# Fitting a nanobody to charged helices and an exposed loop

How does a binder grip a surface made largely of charged side chains and exposed backbone? Water already serves those groups well, so a binder must replace the hydrogen bonds it displaces and find nonpolar surface to cover. Our site, on a bacterial winged helix-turn-helix transcriptional regulator, poses this problem across two helix ends and their adjoining loops.

Target sequence: MNGALRELKELRLLEALEEAPEARQVDLARRLGVAVGTVNWLLKRLASKGFIKVKRIGRWRWRYILTPQGMREKARLSMAYVRNSMALYREVRKEAQRLLEDVKLKGYSEILLCGEPGNDLIDVCRLTCLEQGVRPVTGDGEGKLPVLEVRGLQLCLKWPEIASN

Starting nanobody: QVQLVESGGGLVQAGGSLRLSCAASGFTISDYIMRWYRQAPGKEREWVAAISPSGDRTYYADSVKGRFTISRDNAKNTVYLQMNSLKPEDTAVYYCNVILPFWPEGGREYWGQGTQVTVSA

Structure prediction before any mutation:
């Protein structure tokens, strides 16, 4: 498991336990979008490191309690997540600025902006377009305008075919 | 007051040369991409050339590549378009263009009044 991905899952698990210390592992798995076995592994890992304590409260019922060390780990993971996200947004903005300079140098004042719905990086690109004076448009400019596509964490600039006569 | 003033247009025979100037005032061109466009009668305005703020990158429309040269003199706040081997199809009004910051909307396109270039056969 990727270390950064594992740390994000650990953060989400600690958050979930803080909100619902008696949650069943299947419900935690559903909330985190992972297999129940992954939740079980993460819980054992957190307990072995002293970040949570496991208390039996019934025949098949458990309570997961964050220790003081667990609260400090949650805080550390939260700060790392914020730092990584801010660095990502800064790098995407810098790349968008570079690509939009090329767009302007090729004589354009408008650009098609597209990408997966819900990708926050589309909003970063839209704001950068407005700052640079390159109007972001949607819809019918395909084939006539450059396209800035947000694909995951990467930006792809596609130039239109030259329709010179 | 932001202003772009083109000059240097005129009547020239095919194969001749002209040098257009765009004098900018109200801002310092050294920070901005400067562009030339042209519009022939009955046609849409078309991009001709662009130059980066430092002048190290230049781009041209295919129809003028090899014949036209864009340059800048940041100390004089002026952009030039050297037009060689002129053809009748180069006949147009030539415009200087820049995108500048404009609060609160972001960037705004700004145009000069244009200078007429006429190339006779």

All structures and outcomes here come from a model's predictions, and none from experiment. Numbering is sequential along each chain and follows no antibody scheme. Target residues are always marked as such, and all others belong to the binder. Each variant is built from and compared with the reference, the best design so far.

## Around the target's loop

Q: Will R35W+E109N, in CDR1 and CDR3, let the binder engage the target more strongly?

A: No, much less strongly, the model predicts. R35 hydrogen-bonds to the backbone of target K104 and Y108, and both R35 and E109 bond to target S109. The variant has no reliable pose. Tryptophan probably cannot reproduce arginine's fan of donors, though either edit could be responsible.

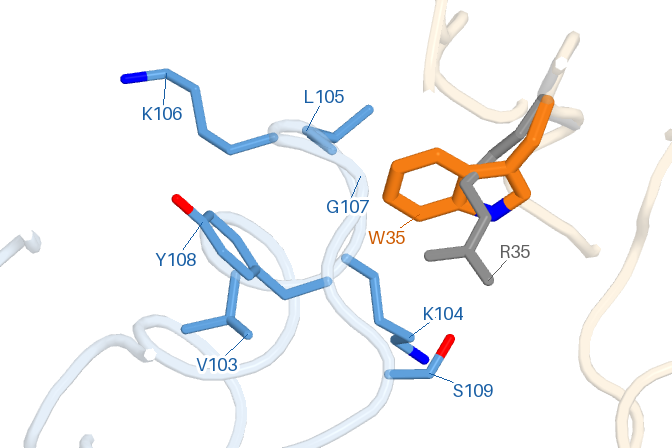
R35W is overlaid on the reference pose near target K104, Y108 and S109, with the old side chain gray, the new one orange and target residues blue. Each close-up shows one of several predicted models, with close polar atoms joined by dashes; the discussion ignores those that don't recur across predictions.

Q: Does I99W, in CDR3, leave binding intact?

A: No, it severely impairs predicted binding. I99 rests against target K104 and G133, whereas the tryptophan variant cannot be placed with confidence. The broad ring may be too large for this space.

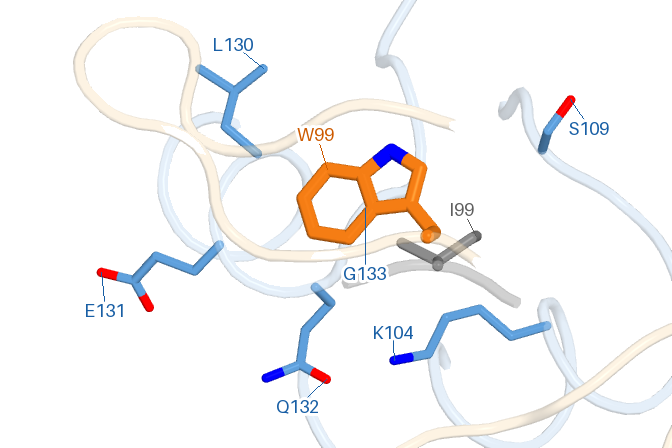
I99W is shown beside target K104, S109 and G133.

## Along the two helices

Q: For R57E+G107S, in CDR2 and CDR3, which way does binding move, if at all?

A: Steeply downward, in the prediction. R57 forms salt bridges with target E101 and D102, and binder G107 shares a backbone hydrogen bond with target L130. No dependable complex remains. Repulsion between acids is a plausible cause, but the serine may also contribute.

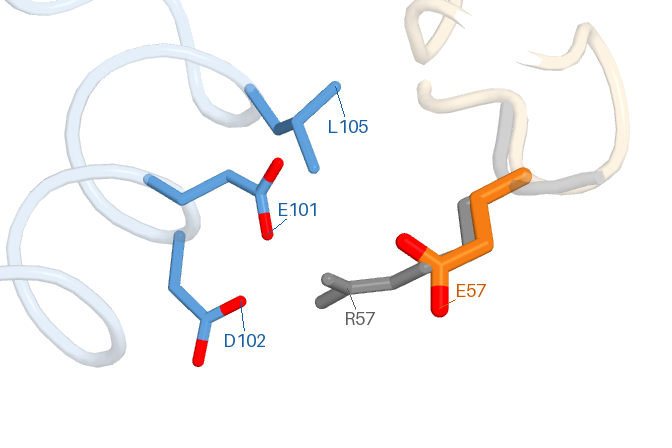
R57E is overlaid on the reference pose near target E101, D102 and L105.

Q: How would you rate E105Q+E109D, both in CDR3: helps, hurts, or neutral?

A: It hurts predicted binding badly. E105 only grazes target L130, while E109 bonds to target S109, and the variant's placement is uncertain. The shorter aspartate may fall short of its partner, although its effect cannot be separated from the lost charge at 105.

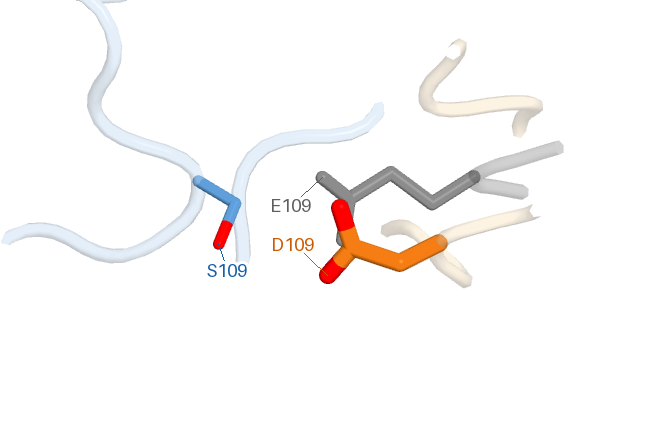
E109D is shown with target S109.

Q: Assume G107A+E109D is introduced into CDR3. Is binding predicted to drop?

A: Yes, sharply. Without a trustworthy pose, neither the backbone bond to target L130 nor the bond to target S109 can be confirmed. E109D again falls under suspicion, but alanine also restricts a backbone that glycine leaves flexible.

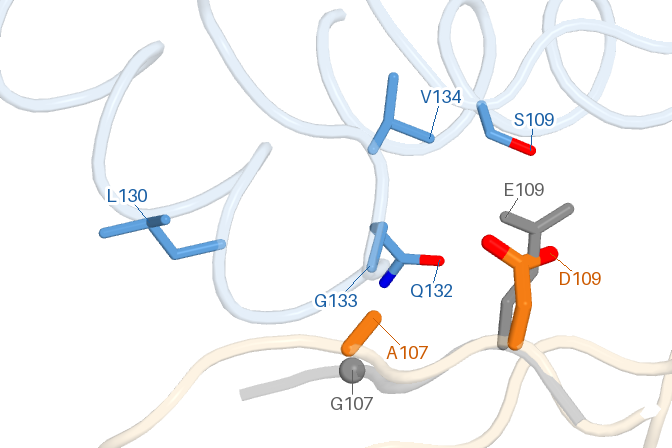
G107A+E109D is overlaid on the reference pose near target S109, L130 and G133.

Q: Will I33A, in CDR1, give a stronger hold on the target?

A: No, the predicted hold is far weaker. I33 lies against target E101, K104 and L105, and with alanine the model finds no convincing fit. A lone methyl probably covers too little of the leucine and the lysine's hydrocarbon stem.

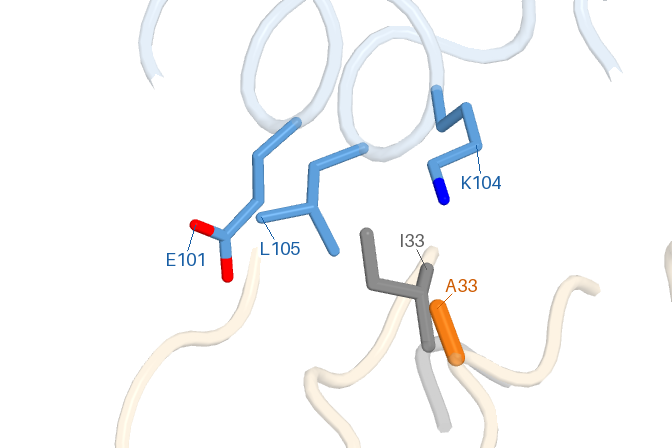
I33A is shown facing target E101, K104 and L105.

Q: Does G107Y, in CDR3, preserve binding?

A: No, modelled binding suffers greatly. The reference's backbone bond to target L130 gives way to an uncertain pose. This single edit suggests that the loop, as arranged here, needs glycine's small size or flexibility.

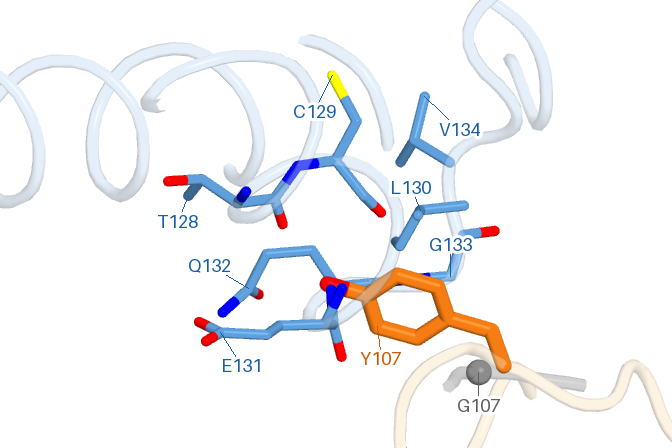
G107Y is overlaid on the reference pose near target L130, E131 and Q132.

## Beside target K104 and G133

Q: In which direction, if any, does I51L+I99V, in CDR2 and CDR3, shift binding?

A: Downward: predicted binding deteriorates greatly. I51 merely brushes target L105, whereas I99 sits against target K104 and G133. The variant finds no secure placement. Valine may leave a gap at 99, or leucine at 51 may disturb CDR2.

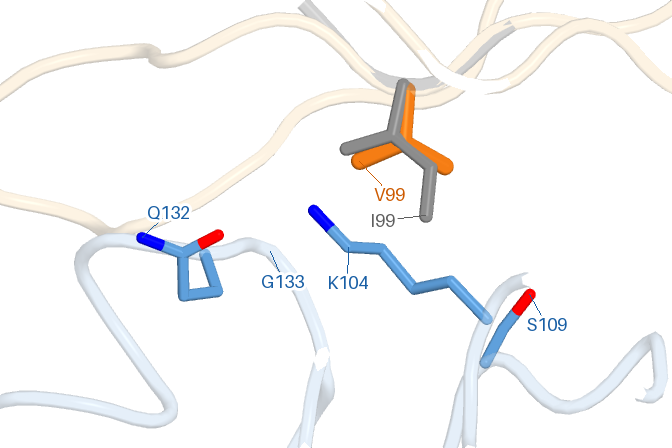
I99V is overlaid on the reference pose near target K104, S109 and G133.

Q: Is I33V, in CDR1, helpful, harmful, or neutral?

A: Helpful to predicted binding, and this variant becomes the reference. Valine keeps isoleucine's contacts with target K104 and L105 but no longer touches target E101. It plausibly retains packing that alanine cannot supply while drawing a nonpolar group away from an acid.

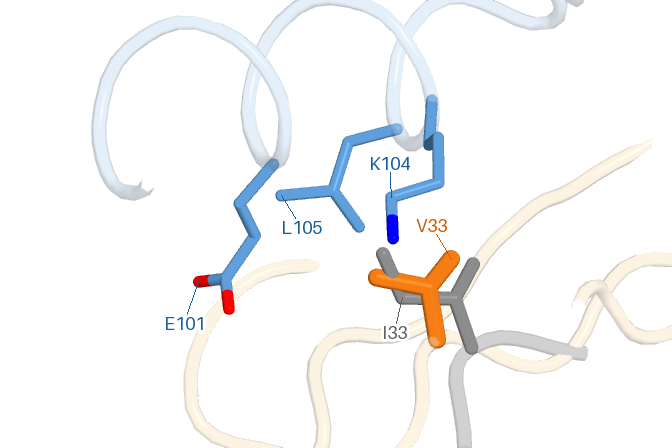
I33V is shown facing target E101, K104 and L105.

Q: Suppose I99L+P104L is added in CDR3. Is binding predicted to drop?

A: No, it is predicted to rise, and both edits join I33V in the reference. L99 keeps the contacts with target K104 and G133 and also reaches target S109. Neither proline nor leucine at binder position 104 touches the target steadily.

Elsewhere, P101 now meets target E131, and F102 lies against target L130 and forms a backbone hydrogen bond with it, while binder G107 loses that bond. CDR3 appears to rearrange, whether through leucine's different branching at 99, the removal of proline's constraint, or both.

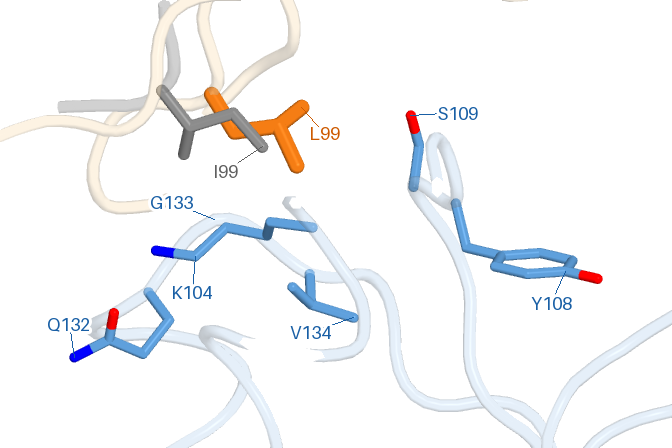
I99L is shown beside target K104, S109 and G133.

## Across the face, from target L105 to E131

Q: Will R35Q+Y59W, in CDR1 and CDR2, make the binder engage more strongly?

A: No, far less strongly, by prediction. R35 bonds to target K104, Y108 and S109 and touches target G107, while Y59 covers target L105 and K106. The variant has no credible docking. Glutamine lacks arginine's reach and charge, and tryptophan may crowd the helix, so either could explain the loss.

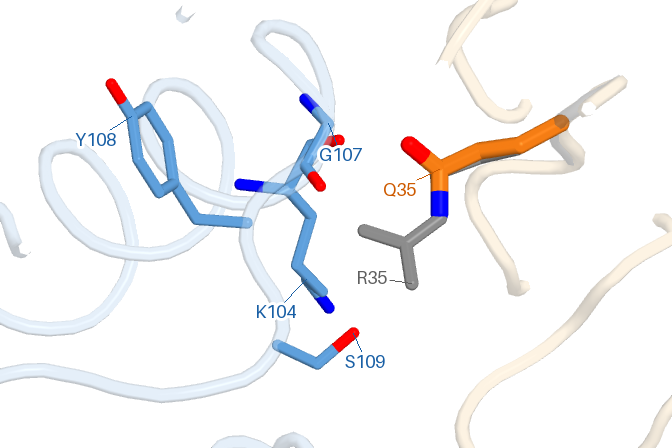
R35Q is overlaid on the reference pose near target K104, G107, Y108 and S109.

Q: Does binding stay intact with P101L, in CDR3?

A: No, computed binding is heavily impaired. Both proline and leucine contact target E131, so the contacts do not explain the result. Proline's ring may help hold the loop in shape.

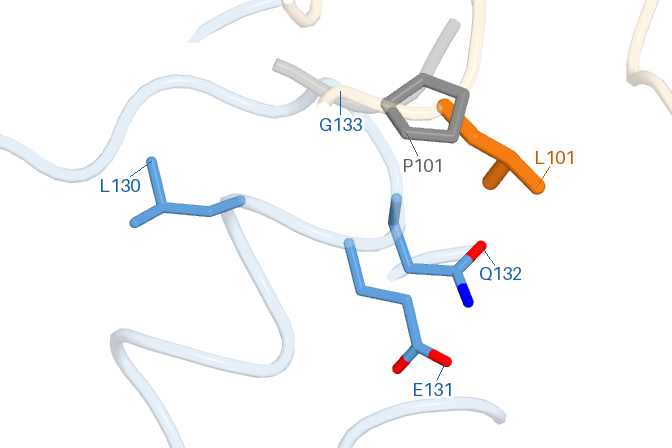
P101L is shown beside target L130, E131 and Q132.

Q: For R57V+L99D, in CDR2 and CDR3, what is the direction of any change?

A: Downward, by a large predicted margin. R57 pairs with target E101 and D102 and leans on target L105, and L99 contacts target K104, S109 and G133. No clear pose survives. Valine cannot form salt bridges and aspartate brings charge into a packing position, so both edits are suspects.

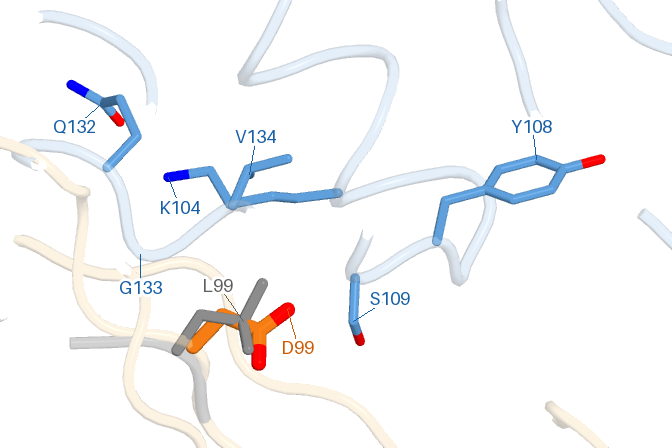
L99D is overlaid on the reference pose near target K104, S109 and G133.

Q: Does A50W+S52W, in CDR2, help, hurt, or make no difference?

A: It hurts modelled binding greatly. Both small residues sit against target L105, and with two tryptophans the model cannot settle on a complex. There is probably too little room for both rings.

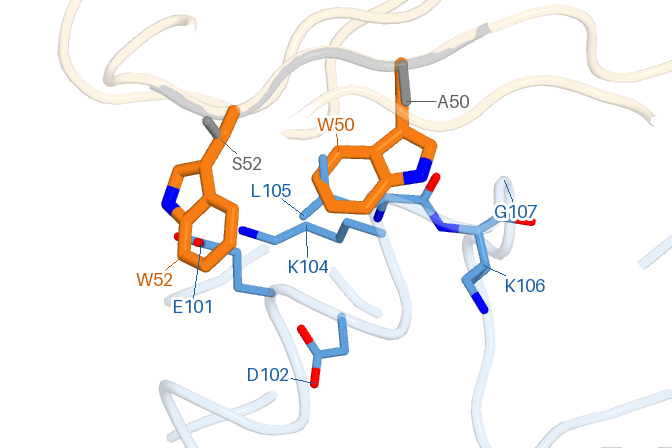
A50W+S52W is overlaid on the reference pose near target E101, L105 and K106.

Q: Assume L99Q is introduced into CDR3. Is binding expected to fall?

A: Yes, it is predicted to fall a long way. Glutamine retains leucine's contacts with target K104, S109 and G133, and even adds hydrogen bonds to the backbone of the latter two. Those bonds may not repay the cost of stripping water from an amide.

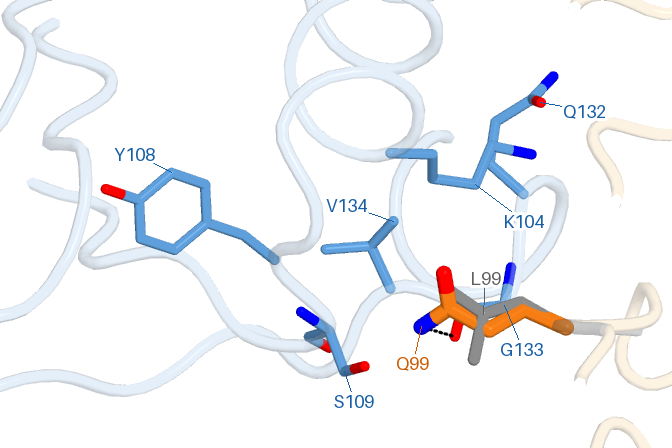
L99Q is shown beside target K104, S109 and G133.

## The whole interface

The best design carries I33V+I99L+P104L. Its predicted binding is far better than that of the start, and its interface is modelled with confidence.

Final nanobody: QVQLVESGGGLVQAGGSLRLSCAASGFTISDYVMRWYRQAPGKEREWVAAISPSGDRTYYADSVKGRFTISRDNAKNTVYLQMNSLKPEDTAVYYCNVLLPFWLEGGREYWGQGTQVTVSA

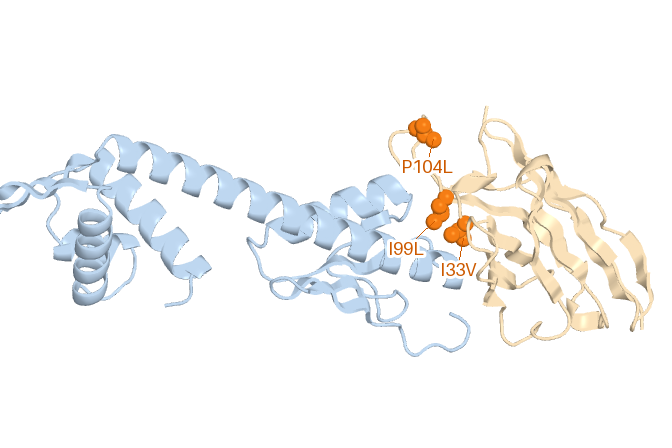
The final complex shows the target in pale blue and the binder in pale orange, with the side chains changed by I33V+I99L+P104L as orange spheres.

What does this target want? The predictions favor polar partners for its exposed loop: R35 for the backbone of target K104 and Y108, framework Y37 for that of target G107, and both R35 and E109 for target S109. R57 supplies positive charge opposite target E101 and D102. Positions 35, 57 and 109 change only in paired edits, so their individual importance is inferred.

Around target K104, L105 and K106, the predictions favor closely sized packing: valine at 33, small residues at 50 and 52, and aromatic cover from W47 and Y59. In CDR3 they favor leucine at 99 together with leucine at 104, with P101, F102 and W103 lying along target L130 and E131, and F102 providing a backbone hydrogen bond.

They argue against alanine at 33, leucine at 101, tryptophan at 99 or at both 50 and 52, and tyrosine at 107 in the starting loop. They also disfavor a polar side chain at 99, even one that adds hydrogen bonds.